Mutational analysis of a minibinder against a bacterial DUF1684 protein

A tyrosine in a helical segment of the target lies where a long loop and the second helix of the binder come together, with a tryptophan close by. The target is a bacterial DUF1684 domain-containing protein, and the starting design is a minibinder of 64 residues. All structures and binding effects described here come from prediction, and none has been measured.

Target sequence: MQVQEFTDKVSFQMQTSTGDVREYQKYGKFKFVVEGIEAELTIYENEHGFFLPFIDSLAGKETYPAGRYLEPEPSAGDYFFIDFNLAYNPYCAYNEKWSCPLTPAENRLKVPIRAGEKLFHE

Starting design: QQRSYRFKSIEDILQFFRDNGIPLSESEEPLPHQQPPPGGLDPEDQLIVRLNRAHRAYRRRLAR

Predicted starting complex, target first:
Amino acid sequence: MQVQEFTDKVSFQMQTSTGDVREYQKYGKFKFVVEGIEAELTIYENEHGFFLPFIDSLAGKETYPAGRYLEPEPSAGDYFFIDFNLAYNPYCAYNEKWSCPLTPAENRLKVPIRAGEKLFHE
Amino acid sequence: QQRSYRFKSIEDILQFFRDNGIPLSESEEPLPHQQPPPGGLDPEDQLIVRLNRAHRAYRRRLAR
């Protein structure tokens, strides 16, 4: 995916499931097409690397209600390796006592992302 | 090529690993961006971390 890096990387206070906040920077955004519909996601960055929390339109039905994660990997130039087949559930899906980043409103998609991990439940 | 997967229990994940020859991760370090509960990781949380790290590595290899 070609990523449009923000010229002015704004600090963002990432909310978490336990009420603490973590500082990220908004790194950039990328556009993509899924099921014929254009969508866009913002990539975040902190000291641990790149982070892409997202919620798709299947959340609560087929995908984890609070959303899923990816870690985009920089490649050549302004390209990142971003593959939704690698989307995974937060540890909170298995044990709610974990402190997991909550997906920012801008990364709530109106389209389904059918690839990757589906809802975990017993 | 779109791929999806769903597990209904920890035992379901372990069976998938057995069926596909996937070794558990030796690392118990949580993936970035997530923090363990206060008081550290109990054995079940350590297993969750090892399973998730191993499964992610397996899927990354398939994405080539």

The tyrosine is the target's Y91 and the tryptophan its W98. The binder's long loop crosses both and reaches target R22 and Y24, while its second helix runs from W98 toward L86 and E73. Its N-terminal segment pairs, backbone to backbone, with target G116 and K118. Each trial mutates the binder and is compared with the parent sequence, the best design up to that point.

Trial 1 introduces V49L, which performs on a par with the parent sequence in silico. Leucine on the second helix rests against target Y91 and W98 just as valine does, so the longer side chain appears to fit without finding a new partner. The mutation is not retained.

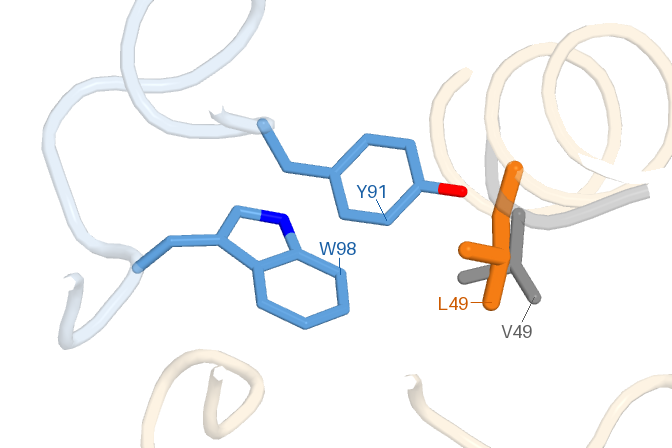
V49L beside target Y91 and W98, with the old side chain in gray, the new one in orange and target residues in blue. Here and below, any dashes link polar atoms that lie close in one sampled model; the description keeps to bonds found in a majority of the models.

In trial 2, K8E leaves computed performance essentially unchanged and is set aside. The backbone hydrogen bond from this loop position to target E122 disappears, and glutamate only grazes F120, H121 and E122. A new backbone bond from binder F7 to target H121 may compensate.

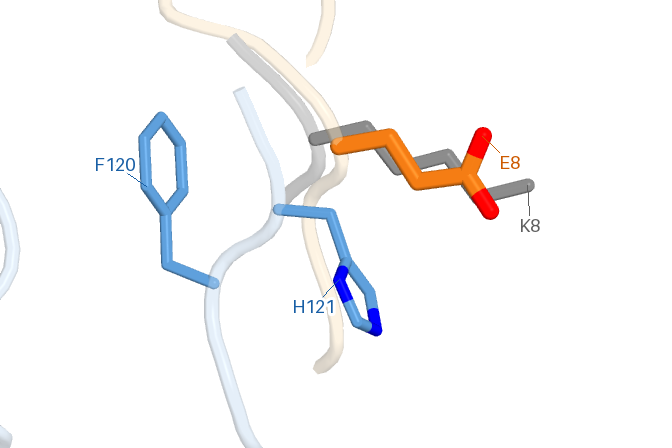
K8E with target F120 and H121.

With N52L, the design of trial 3 outperforms its parent in silico. Asparagine on the second helix touches target Y91, whereas leucine lies against both Y91 and Y94. A nonpolar side chain probably suits these rings better, since it covers them without burying a polar amide. This design becomes the parent sequence.

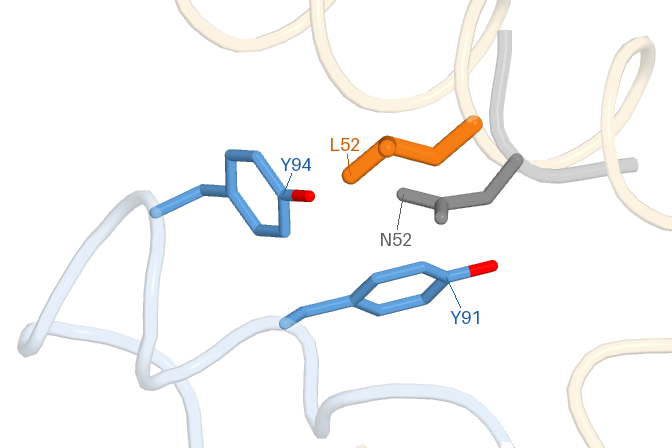
N52L with target Y91 and Y94.

Trial 4 combines Q35K, I48V and V49L, and the result outperforms the parent sequence in silico. In the long loop, lysine preserves the backbone bond to target S99 and the contact with R22, despite bringing like charges together. On the helix, V48 still meets target Y94, and L49 still meets Y91 and W98. These contacts do not explain the gain, and although V49L alone was neutral earlier, no single mutation can be credited. All three are carried forward.

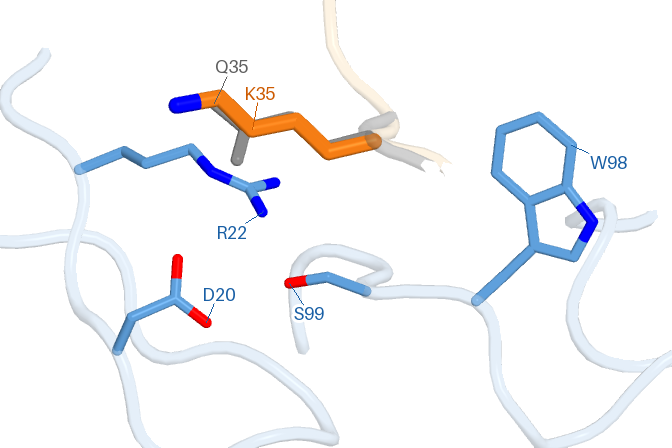
Q35K with target D20, R22, W98 and S99.

The V48I and R53S pair of trial 5 underperforms in silico and is dropped. Restored isoleucine reaches target Y91 as well as Y94, while serine gives up arginine's marginal contact with Y91. Binder Q34 also stops packing against that tyrosine. Either helix mutation could be responsible.

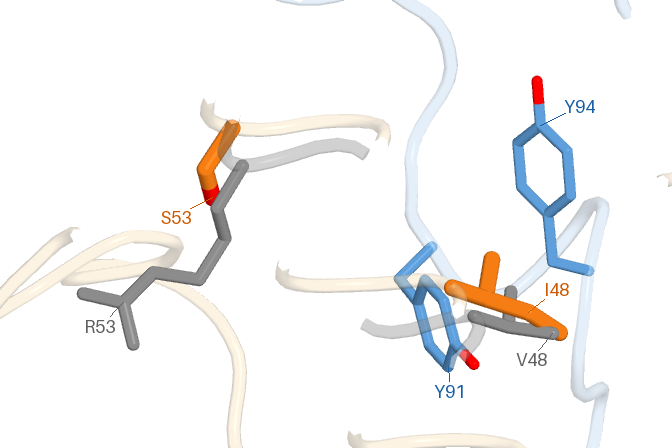
V48I and R53S with target Y91 and Y94.

Trial 6 places L14K and F17L in the first helix, giving a design that outperforms its parent in silico. Neither position steadily touches the target before or after. Elsewhere, binder P30 gains contact with target W98, and binder L31 with Y88 and the Y91 backbone, though some other contacts lapse. The benefit may be indirect, through the way the binder folds and presents its loop. Both mutations enter the parent sequence.

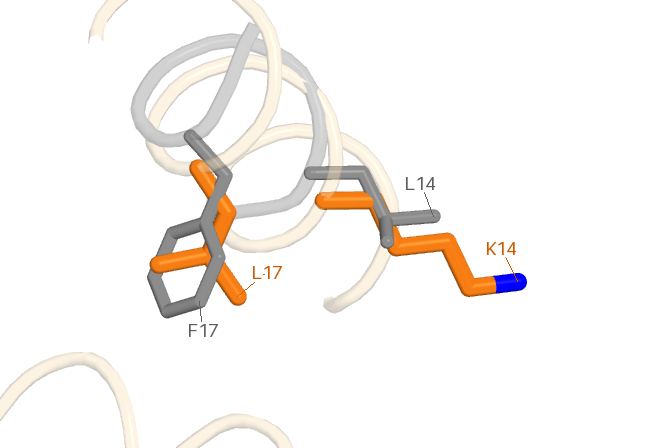
L14K and F17L, with no target residue near enough to be drawn.

P36Y, in trial 7, ties with the parent sequence in silico and is not adopted. Tyrosine keeps proline's contact with target W98 and adds K97, but earlier in the loop binder P30 and L31 lose contacts. The gains and losses may cancel.

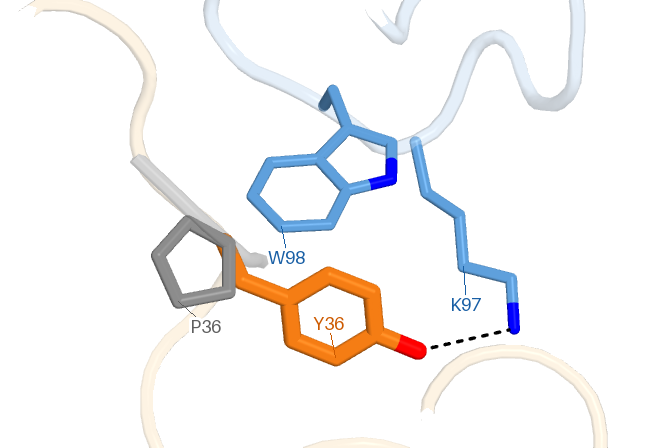
P36Y with target K97 and W98.

Trial 8 pairs R3L with K35R and makes no appreciable difference in silico, so neither is kept. Leucine maintains the backbone bonds to target N85 and G116, and arginine maintains the bond to S99 while still placing a positive charge near R22. Main-chain bonds can plausibly survive such changes of side chain.

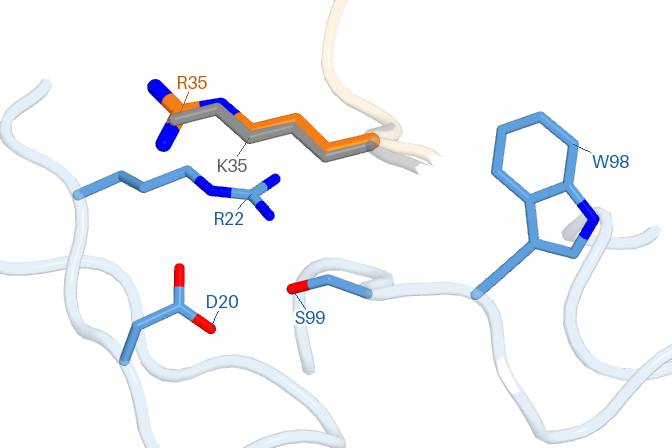
K35R with target D20, R22, W98 and S99.

Together, Y5S, I13R and P36M underperform by a wide margin in silico in trial 9 and are discarded. Serine retains the backbone pairing but loses the ring's packing against target G116 and E117. On the first helix, arginine exchanges isoleucine's nonpolar contact with target Y94 for a hydrogen bond to it and a salt bridge to E117. Methionine still touches target W98, so lost packing at positions 5 and 13 is the likelier cause, though neither is isolated.

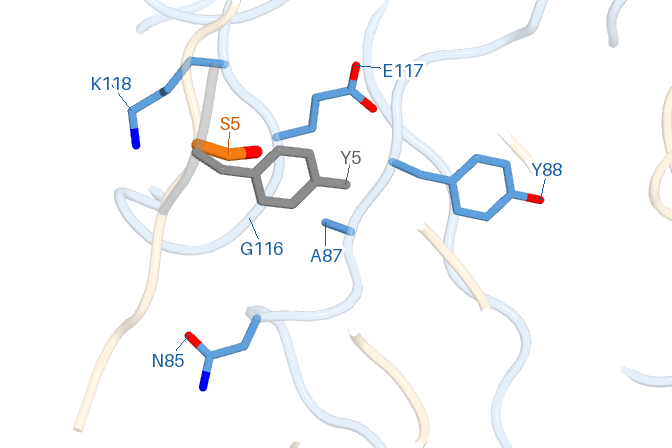
Y5S with target N85, A87, Y88 and G116 to K118.

Q2H, the mutation of trial 10, matches the parent sequence in silico and is left out. Histidine lies against target R114 and A115 as glutamine does, suggesting some latitude near the binder's N-terminus.

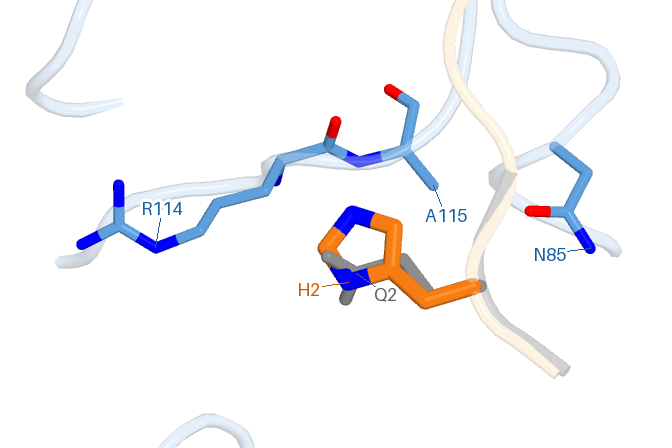
Q2H with target N85, R114 and A115.

In trial 11, R3A, S9T and K35A again leave the design level with its parent in silico, and none is retained. The alanines give up packing against target N85 and R22, respectively, but keep their backbone bonds, while threonine, like serine, only brushes target F120. Positions 3 and 35 thus seem to contribute chiefly through the main chain, and removing the like charge beside R22 brings no evident reward.

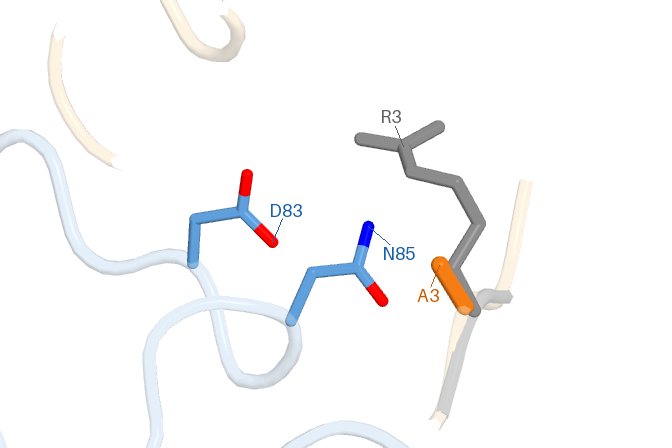
R3A with target D83 and N85.

Trial 12 makes F7Q and K35F, and the design underperforms severely in silico. Glutamine loses the aromatic contact with target F120, whereas F35 keeps the contacts with R22 and S99. The binder shifts, and its first residues leave target N85, R114 and A115. Since position 35 accepts varied side chains elsewhere, F7Q is the stronger suspect, although the bulk of F35 may contribute. Both are rejected.

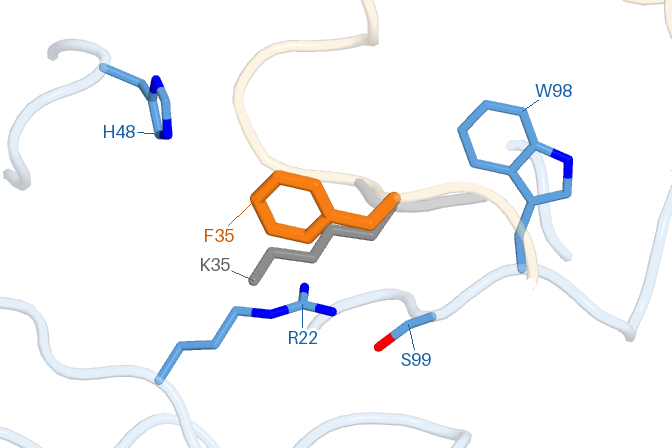
K35F with target R22, H48, W98 and S99.

For P32L in trial 13, computed performance is about that of the parent sequence, which stays in place. Leucine takes over proline's contact with target H48, and neighbouring loop residues trade contacts. The proline ring appears dispensable here.

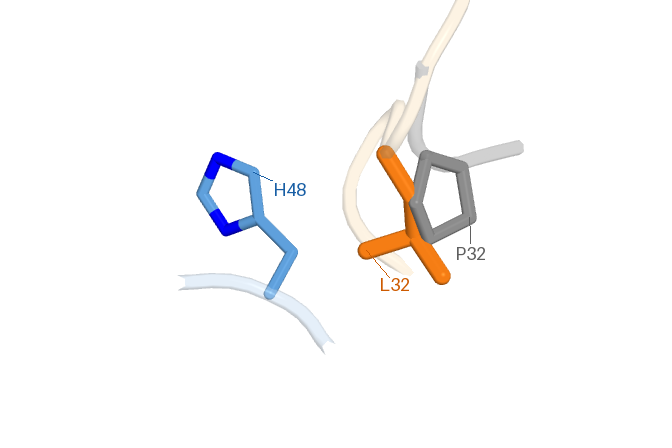
P32L with target H48.

S9F, I13M and Q34I make up trial 14, which greatly underperforms in silico and is not pursued. Phenylalanine reaches target Y91 and Y94 in place of serine's faint contact with F120, and methionine loses isoleucine's hold on Y94. In the long loop, I34 touches target Y69, W98 and C100 but cannot reproduce glutamine's hydrogen bond to the Y91 backbone. The binder shifts, so the new nonpolar contacts may reflect a displaced arrangement.

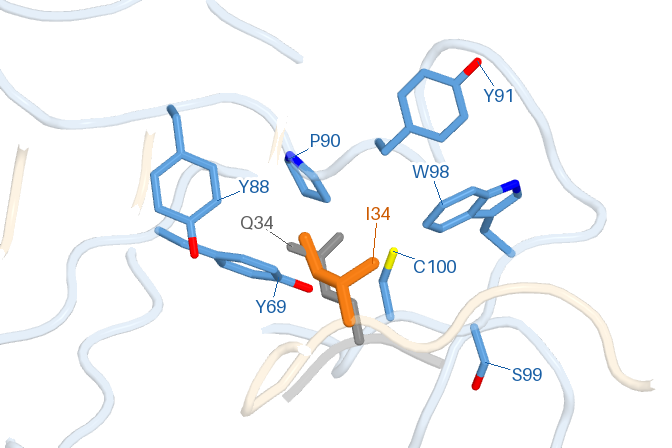
Q34I with target Y69, Y88, P90, Y91 and W98 to C100.

Trial 15 brings H33L, Q34D and R56M, and the variant heavily underperforms in silico, leaving the parent sequence unchanged. No reliable placement of the binder emerges, so new contacts cannot be described. In the parent, H33 hydrogen-bonds to target Y24 and packs against F51, Q34 bonds to the Y91 backbone, and R56 forms a salt bridge with E71. Replacing these polar anchors together may leave too little to orient the binder.

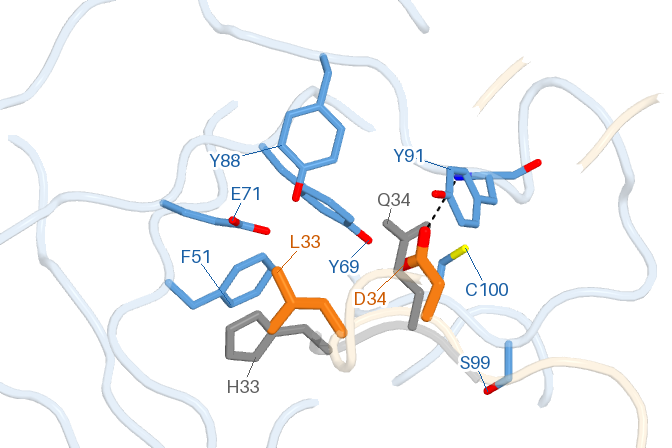
H33L and Q34D with target F51, Y69, E71, Y88, Y91, S99 and C100.

The combination R3P, L49P and R56W in trial 16 also underperforms markedly in silico and is discarded. P3, lacking a backbone NH, loses the bond to target N85. P49 loses target Y91 and probably distorts the second helix. W56 still touches target Y88 but forfeits the E71 salt bridge and the bond to the L86 backbone. Any of these could account for the decline.

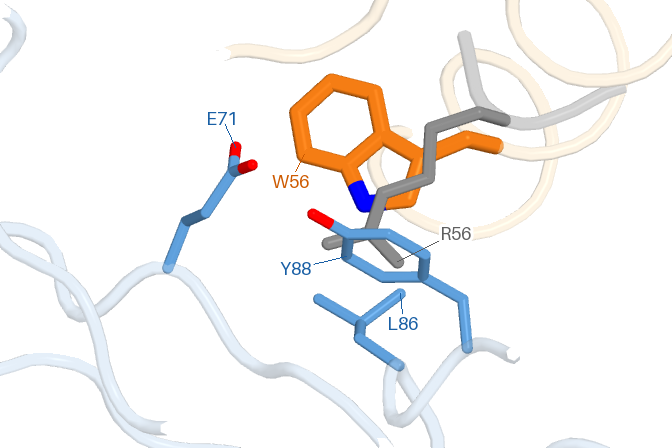
R56W with target E71, L86 and Y88.

In trial 17, Q34M, L52S and R64K yield a design that underperforms by far in silico and is not kept. Methionine adds packing against target P90 and C100 but loses the bond to the Y91 backbone. Serine leaves target Y94 and scarcely reaches Y91, while terminal lysine gives up only a marginal contact with E73. The isolated benefit of leucine in trial 3 implicates L52S, without clearing Q34M.

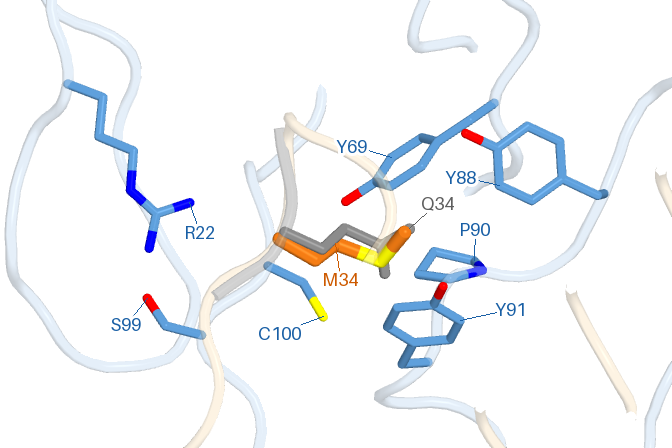
Q34M with target R22, Y69, Y88, P90, Y91, S99 and C100.

Trial 18 tests P30F with L49F, which together hold even with the parent sequence in silico and are not adopted. F30 exchanges proline's contacts with target Y91 and W98 for one with H48, while F49 stays against both rings. Position 49 seems able to accommodate nonpolar side chains of quite different sizes.

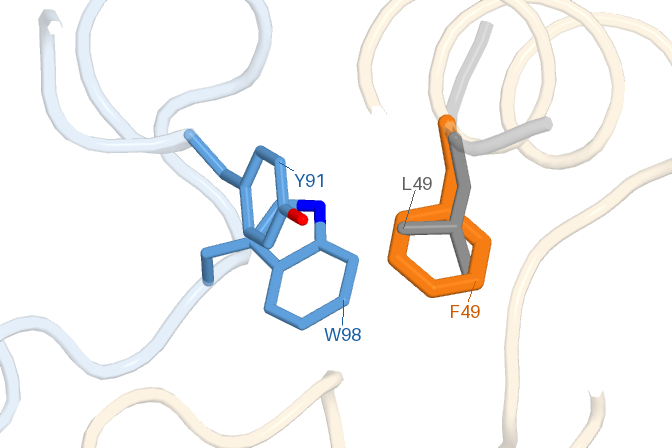
L49F with target Y91 and W98.

I10F, alone in trial 19, underperforms sharply in silico and is rejected. Phenylalanine on the first helix keeps the contact with target F120 and adds Y94, while binder R56 stops packing against target L86. The contacts hardly explain so large a loss, though the ring may crowd a space that isoleucine fits.

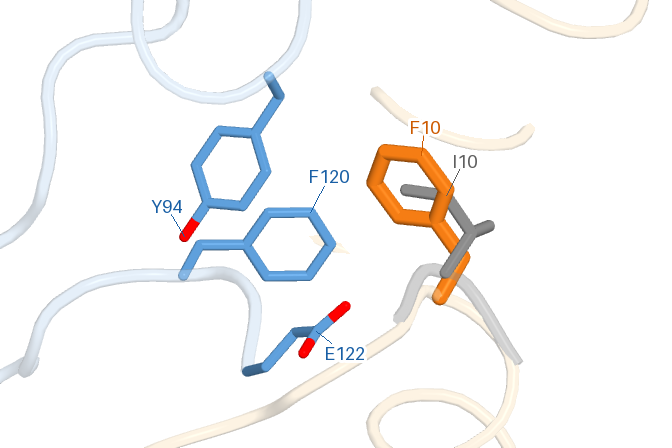
I10F with target Y94, F120 and E122.

The best design overall is that of trial 6, carrying L14K, F17L, Q35K, I48V, V49L and N52L. It far outperforms the starting design in silico, and its interface is predicted with confidence.

Final design: QQRSYRFKSIEDIKQFLRDNGIPLSESEEPLPHQKPPPGGLDPEDQLVLRLLRAHRAYRRRLAR

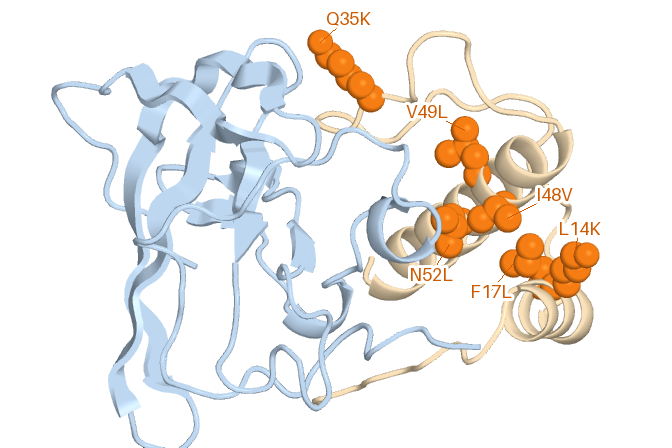
The final complex, with the target in pale blue, the binder in pale orange and side chains that differ from the start as orange spheres.

Against this target, the predictions favor nonpolar cover for Y91, Y94 and W98. The clearest case is leucine at binder position 52, accompanied by valine, leucine or phenylalanine at 49. They also favor keeping binder I10 and F7 against target F120, Y5 along G116 and E117, and I13 against Y94. Polar anchors complete the interface: binder H33 bonds to target Y24, Q34 to the Y91 backbone, and R56 to E71. Apart from I10, the case for keeping these residues rests on combined mutations.

Binder positions 2, 3, 8, 32, 35 and 36 allow some variation, and changes away from the interface, as at 14 and 17, can improve predicted binding. The predictions argue against phenylalanine at 10 and, less directly, against serine at 52, proline within the second helix, and trading the polar anchors for extra nonpolar contact.